Stepwise edits to a minibinder against methionine sulfoxide reductase MsrA

The target was the peptide methionine sulfoxide reductase MsrA: MKLKSVLTMTYLISLIFLFSNCSFTSKTEPKITNKQIINKQMSEKTDTAIFGAGCFWCVEAIFQRLKGVESIESGYTGGTVENPTYKQVCTGETGHAEVTKIIFNPDVISFNELLEVFWTTHDPTTLNQQGADIGTQYRSAVFYLNDEQKMQAEKSKSEIATQIWDGSIVTEITPLKKYYKAEDYHQNYFNQNSDQSYCRFVINPKLEKFRKKFRDKIKDE

The starting design was a minibinder of 63 residues: QTFSKEEMIMIILRMISITFRMIPEAMGDEDDDGEDDEEREEMIEMLEEILRILEMMMKEVMQ

Co-folded model of the target and the binder:
Amino acid sequence: MKLKSVLTMTYLISLIFLFSNCSFTSKTEPKITNKQIINKQMSEKTDTAIFGAGCFWCVEAIFQRLKGVESIESGYTGGTVENPTYKQVCTGETGHAEVTKIIFNPDVISFNELLEVFWTTHDPTTLNQQGADIGTQYRSAVFYLNDEQKMQAEKSKSEIATQIWDGSIVTEITPLKKYYKAEDYHQNYFNQNSDQSYCRFVINPKLEKFRKKFRDKIKDE
Amino acid sequence: QTFSKEEMIMIILRMISITFRMIPEAMGDEDDDGEDDEEREEMIEMLEEILRILEMMMKEVMQ
């Protein structure tokens, strides 16, 4: 076992022990949900958006539910390491952000509407962090594909994000260079693993906020 | 001193995040010499047990 792994495991075990000395009580109830997917015909008009907003499982789960989003892919970009693996990106040392590549129909949902969802559904004020996820790979970023996207992202940052959030908006707005698709097991992760602790305690709260805010933009069940 | 409910939730979420990230790292060690398979599996089992404990703690805190 590597020294780094031993120190991390010791830290986690120590935190668990500290919690055993705390007093609290609780009661909980489970629930069951259903989902329905609308069959939509693909349009020849498509456009692409690439966002980093923390763990790409969260971003994928949110954006794949939007009307006009035709396909979605989790990946890596913004770093210098070529053909990165998830393990390498998780070091925080590759320069890559976890990103979601969004293929959308601009006649149904605009890039500006995607930006509104982006600003509302993640914290853009925490440098190299998103909630419980700490590292450069979890940074807030818009990787623009053209000058129109750059202009729209910059205007939206100054006018929309600043109205939603009290802190400084640290989101990186930068041109897309090389994009790398993440490993197959990352794709559609939330829908395949919704009972995992990370999905239940990190992703579900973000989805509930998203559903309340954007009910009219979400695909029918 | 007692932790607030919000402080406890954030600590547990950070522990879940750290533990969950370590599982793919352990599984990716197949590129090593392969002679550490038993040690790797023991580490994965320990990480999964930590996740089960963290889930129980989260359920208790959230009430």

All structures and effects described here were computed, and none was measured in an experiment.

The first step, M8P in the binder's first helix, left predicted binding about the same. Neither methionine nor proline made steady contact with the target. The pose shifted and binder Glu55 stopped resting against target Ser197, but the design tolerated this, along with proline's usual cost to a helix. The starting design remained the parent.

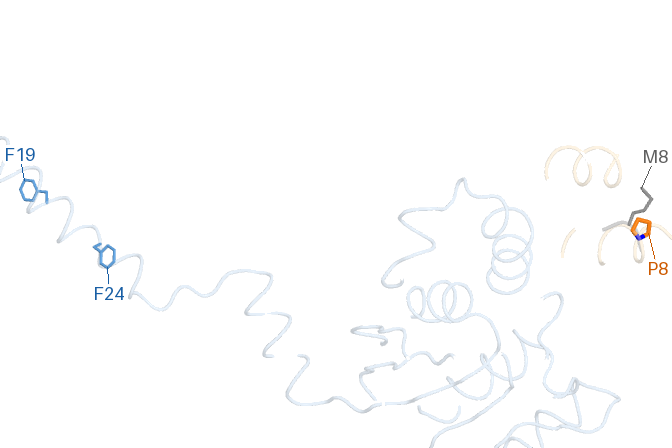
M8P near target Phe19 and Phe24, with the old side chain in gray, the new one in orange and target residues in blue. In every panel, a dashed line is a polar contact in that particular model; only those that persist from model to model count as bonds in the text.

V61G, near the end of the second helix, ranked far worse and was dropped. Binder Val61 had no lasting contact with MsrA, yet the variant could not be placed on the target with confidence. The contacts did not explain this, although flexible glycine may have loosened the helix or its packing within the binder.

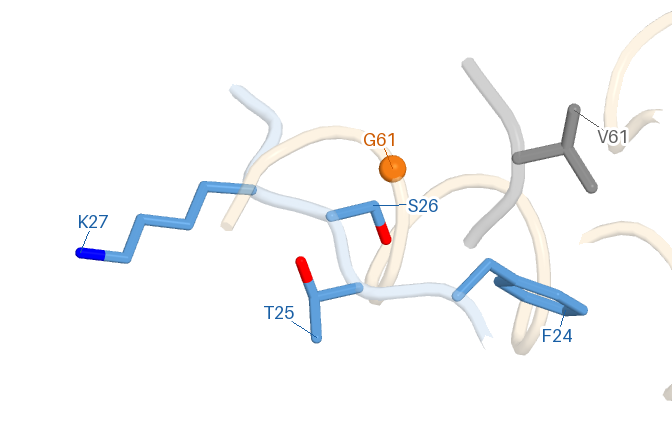
V61G laid onto the parent's pose, with target Phe24, Thr25, Ser26 and Lys27.

With E25I, in the first helix, computed binding went up. The glutamate had lain against target Lys87, whereas isoleucine reached Tyr86 and Cys90 as well. A branched hydrocarbon probably suited this patch, where an aromatic ring, a cysteine and the stem of a lysine offered nonpolar surface. The pose also moved: binder Phe20 traded target Tyr189 for Ser197, binder Pro24 and Met27 met target His186 and Tyr185, respectively, and binder Glu55 lost its packing against Ser197. This variant became the parent.

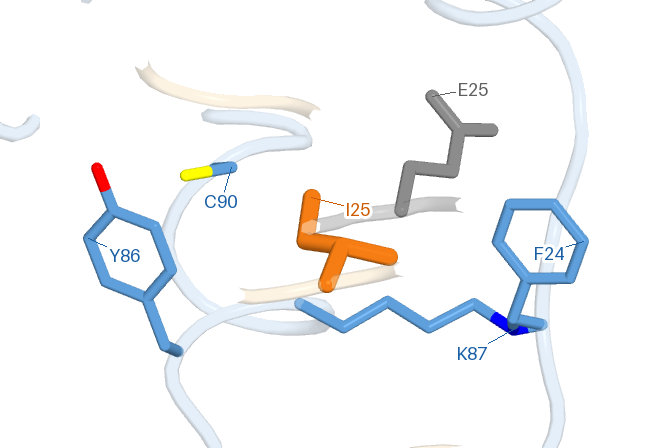
E25I with target Phe24, Tyr86, Lys87 and Cys90.

I18V made no appreciable difference to the ranking and was not kept. Neither side chain at this first-helix position engaged the target consistently, so trimming a carbon removed nothing from the interface. Binder Met10 picked up target Gly131, without evident benefit.

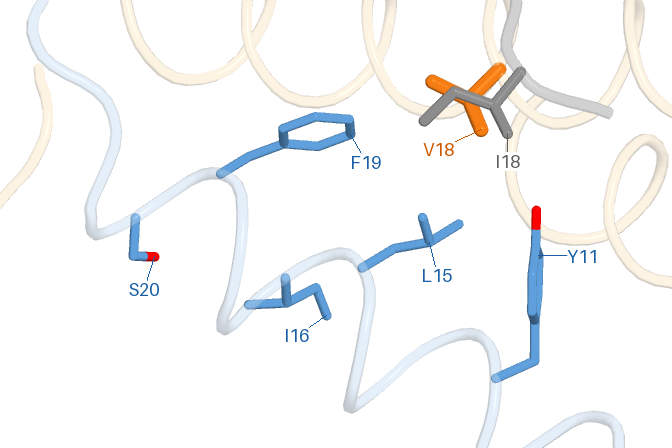
I18V with target Tyr11, Leu15, Ile16, Phe19 and Ser20.

The paired edit M15I+T19V was computed to be unfavorable, and the parent stood. Both positions lay in the first helix and had no stable target contact before or after, so the interface offered no explanation. Because the edits came together, the loss could not be assigned to either.

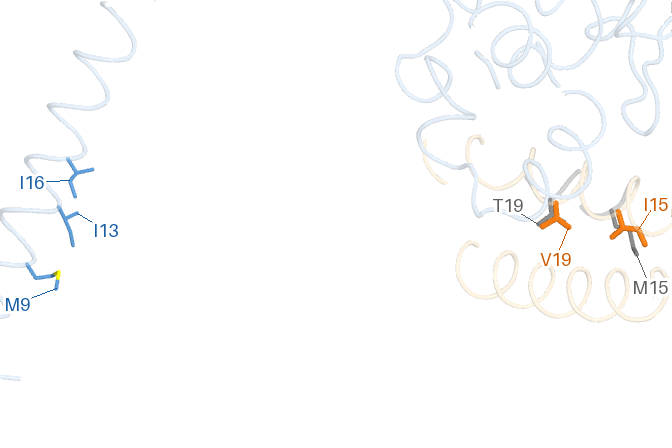
M15I+T19V with target Met9, Ile13 and Ile16.

Predicted binding was far weaker after D29I, which was discarded. Binder Asp29, late in the first helix, had formed a salt bridge with target Lys87 in the starting design, but had no steady partner in the current parent. The isoleucine variant gave no reliable pose, a result that therefore could not simply be blamed on breaking that bridge.

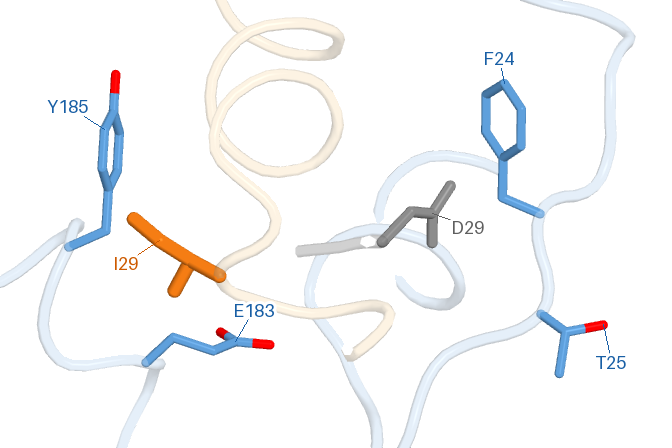
D29I superimposed on the parent's pose, with target Phe24, Thr25, Glu183 and Tyr185.

M15G ranked level with the parent and was not carried forward. Binder position 15 stayed out of regular contact with MsrA, and its side chain appeared dispensable. That cast some suspicion on T19V in the earlier pair, though tolerance of glycine did not establish tolerance of isoleucine.

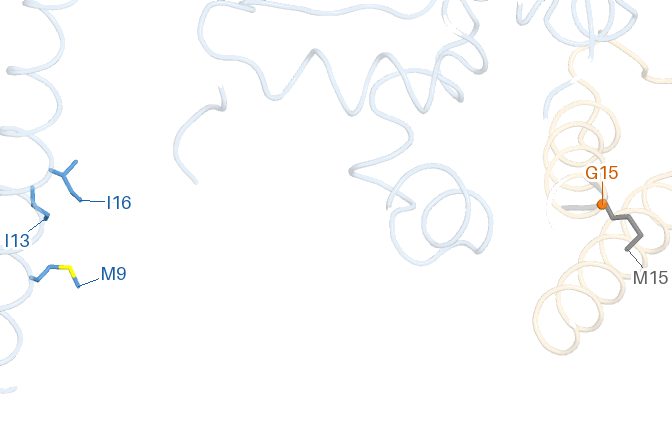
M15G with target Met9, Ile13 and Ile16.

Computed binding fell sharply with M22K, in the first helix, and the edit was rejected. Binder Met22 had made no persistent target contact, but with lysine there the complex had no dependable arrangement. The edit put a charge in place of a nonpolar side chain, though nothing in the contacts showed why that should matter in this parent.

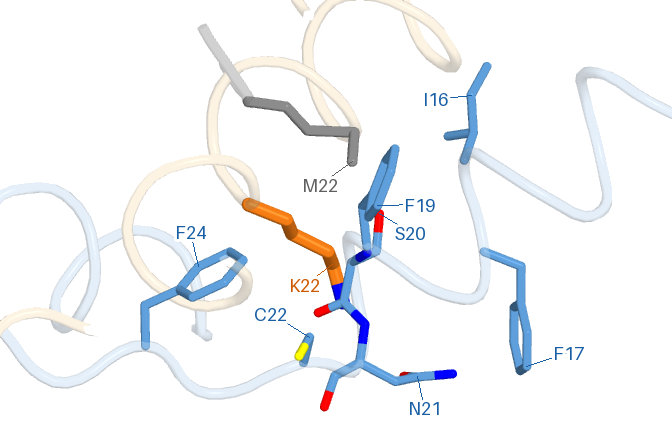
M22K laid onto the parent's pose, with target residues including Phe19, Ser20 and Phe24.

L13M ranked worse, so leucine stayed. In the parent, binder Leu13 sat on the first helix against target Phe201, while methionine lay against Val202 instead. In the shifted pose, binder Ile11 reached target Phe19, and binder Met15 reached target Leu15 and Phe19. Meanwhile binder Pro24 left target His186, and binder Ile25 left Tyr86 and Cys90. Leucine's compact branch probably seated the helix better on Phe201, and the new contacts near the target's N-terminus apparently did not compensate.

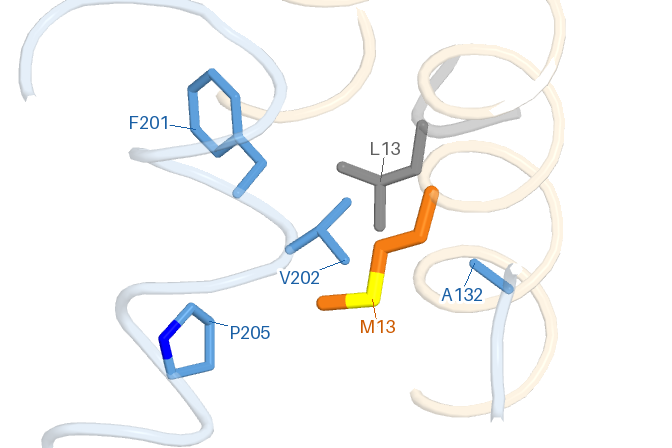
L13M with target Ala132, Phe201, Val202 and Pro205.

P24V strengthened predicted binding and joined E25I in the parent. Proline had touched target Tyr86, Tyr185 and His186; valine kept the tyrosines and exchanged the histidine for Trp57. It plausibly fitted this aromatic pocket well, while restoring a backbone amide hydrogen to the first helix. As the pose adjusted, binder Met10 gained target Gly131, binder Ile16 moved from target Tyr198 to Phe201, and binder Phe20 returned from Ser197 to Tyr189. Binder Met27 came away from target Tyr185.

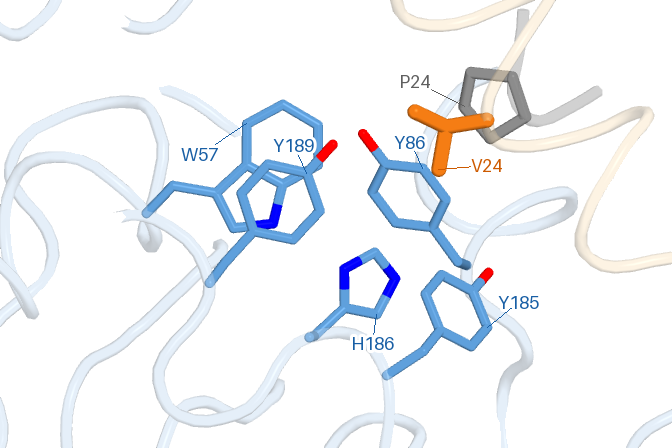
P24V with target Trp57, Tyr86, Tyr185, His186 and Tyr189.

M22K was then tried on the new parent and left the ranking essentially unchanged. Binder Met22 only grazed target Phe24, and lysine found no regular partner as the pose shifted. The earlier large penalty thus seemed to depend on the background, perhaps because Val24 now anchored the helix more securely. Methionine was retained.

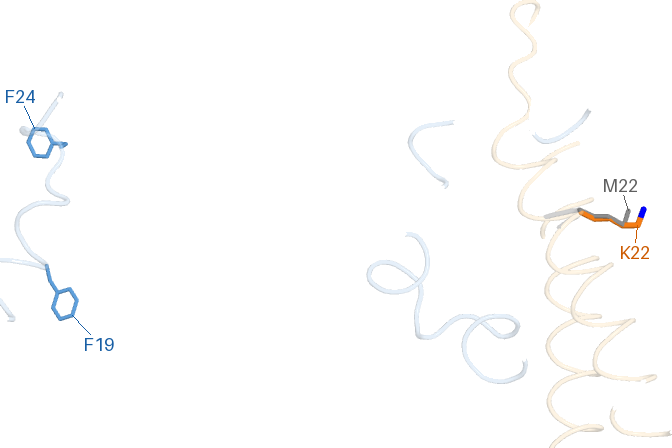
M22K with target Phe19 and Phe24.

K59I, in the second helix, was computed to be neutral and was set aside. Binder Lys59 had started out near the like charge of target Arg200, but in this parent it had no sustained target contact. Isoleucine made none either, despite a shift in pose, so there was probably little repulsion left to relieve.

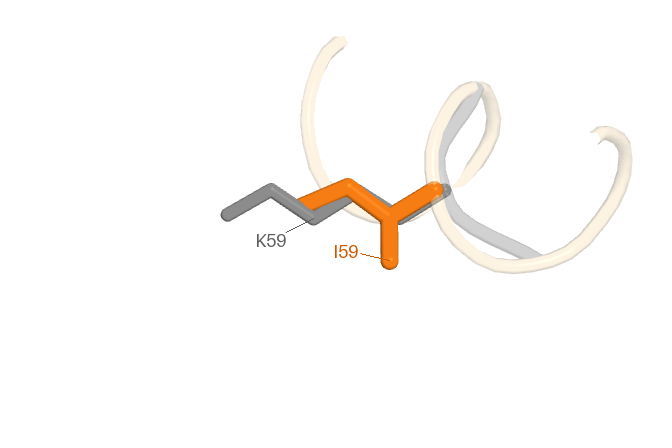
K59I, with no target residue near enough to be drawn.

Computed binding also held steady with L47Y, and the parent stayed as it was. Neither leucine nor the larger tyrosine at this second-helix position settled against MsrA, so the ring added nothing to the interface.

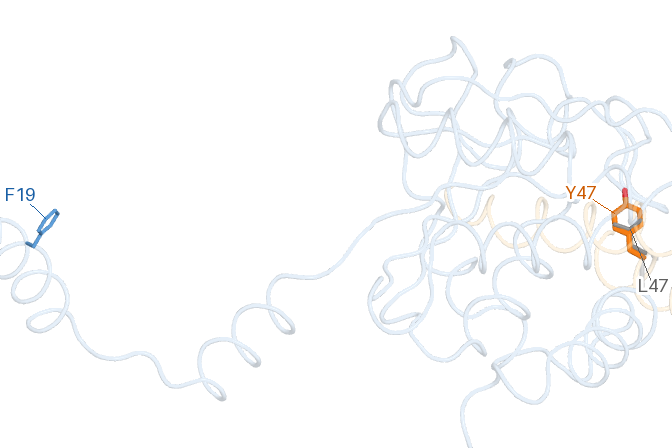
L47Y with target Phe19.

I23L+G28A was computed to be favorable, and both first-helix edits were kept. Binder position 23 had no steady target contact with either side chain. Gly28 had none either, but the alanine's methyl group lay against target Tyr185. The pose shifted, and target Ser197 lost its packing with binder Leu51 and its hydrogen bond to binder Glu55. The new nonpolar contact may have helped, as may the greater helix preference of both new residues, but neither edit was tested alone.

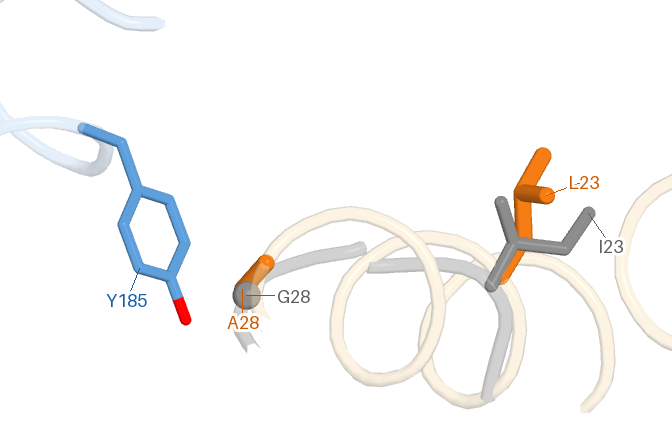
I23L+G28A with target Tyr185.

D31K ranked about the same as that parent and was not adopted. Neither charge at the end of the first helix found a lasting partner on MsrA. Binder Arg21 gained packing against target Tyr198, with no clear effect on predicted binding.

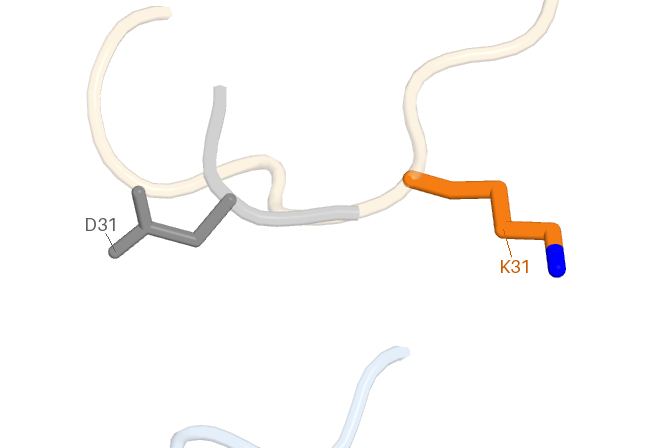
D31K with the parent laid onto the new pose and no target residue near enough to be drawn.

The best design carried I23L+P24V+E25I+G28A, ranked far better than the start and had a confidently predicted interface. Its sequence was: QTFSKEEMIMIILRMISITFRMLVIAMADEDDDGEDDEEREEMIEMLEEILRILEMMMKEVMQ

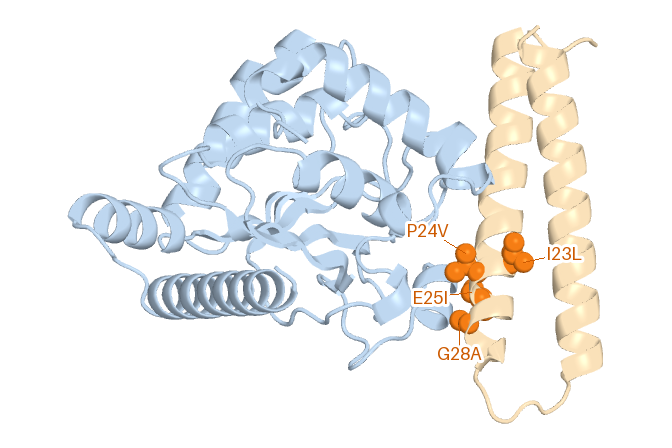
The whole final complex, with the target in pale blue, the binder in pale orange and side chains that differ from the start as orange spheres.

Taken together, the predictions favored a binder that laid a largely nonpolar helical face across MsrA's aromatic residues, around a polar center. At that center, binder Ser17 hydrogen-bonded to target Asp133, while binder Arg21 formed a salt bridge with Asp133 and hydrogen bonds to target Tyr86, Tyr138 and Tyr198. Binder Phe20 lay among target Trp57, Tyr189, Gln196 and Tyr198, and binder Met10 and Arg14 covered the target loop from Gly131 to Ile134. Binder Leu13, Ile16 and Met58 gathered around target Phe201, beside a salt bridge from binder Glu55 to target Arg200. Of these binder positions only 13 was edited, with leucine preferred to methionine, so the case for the others rested on their modelled contacts.

The computed gains came with small or branched nonpolar side chains further along the first helix: valine at 24 against target Trp57, Tyr86 and Tyr185, isoleucine at 25 against Tyr86, Lys87 and Cys90, and alanine at 28 against Tyr185, introduced together with leucine at 23. The predictions argued against V61G, D29I and M15I+T19V, and against M22K while proline remained at 24. Single edits at positions without steady target contact brought no predicted gain, and some were very costly, so such positions could not be assumed free to change.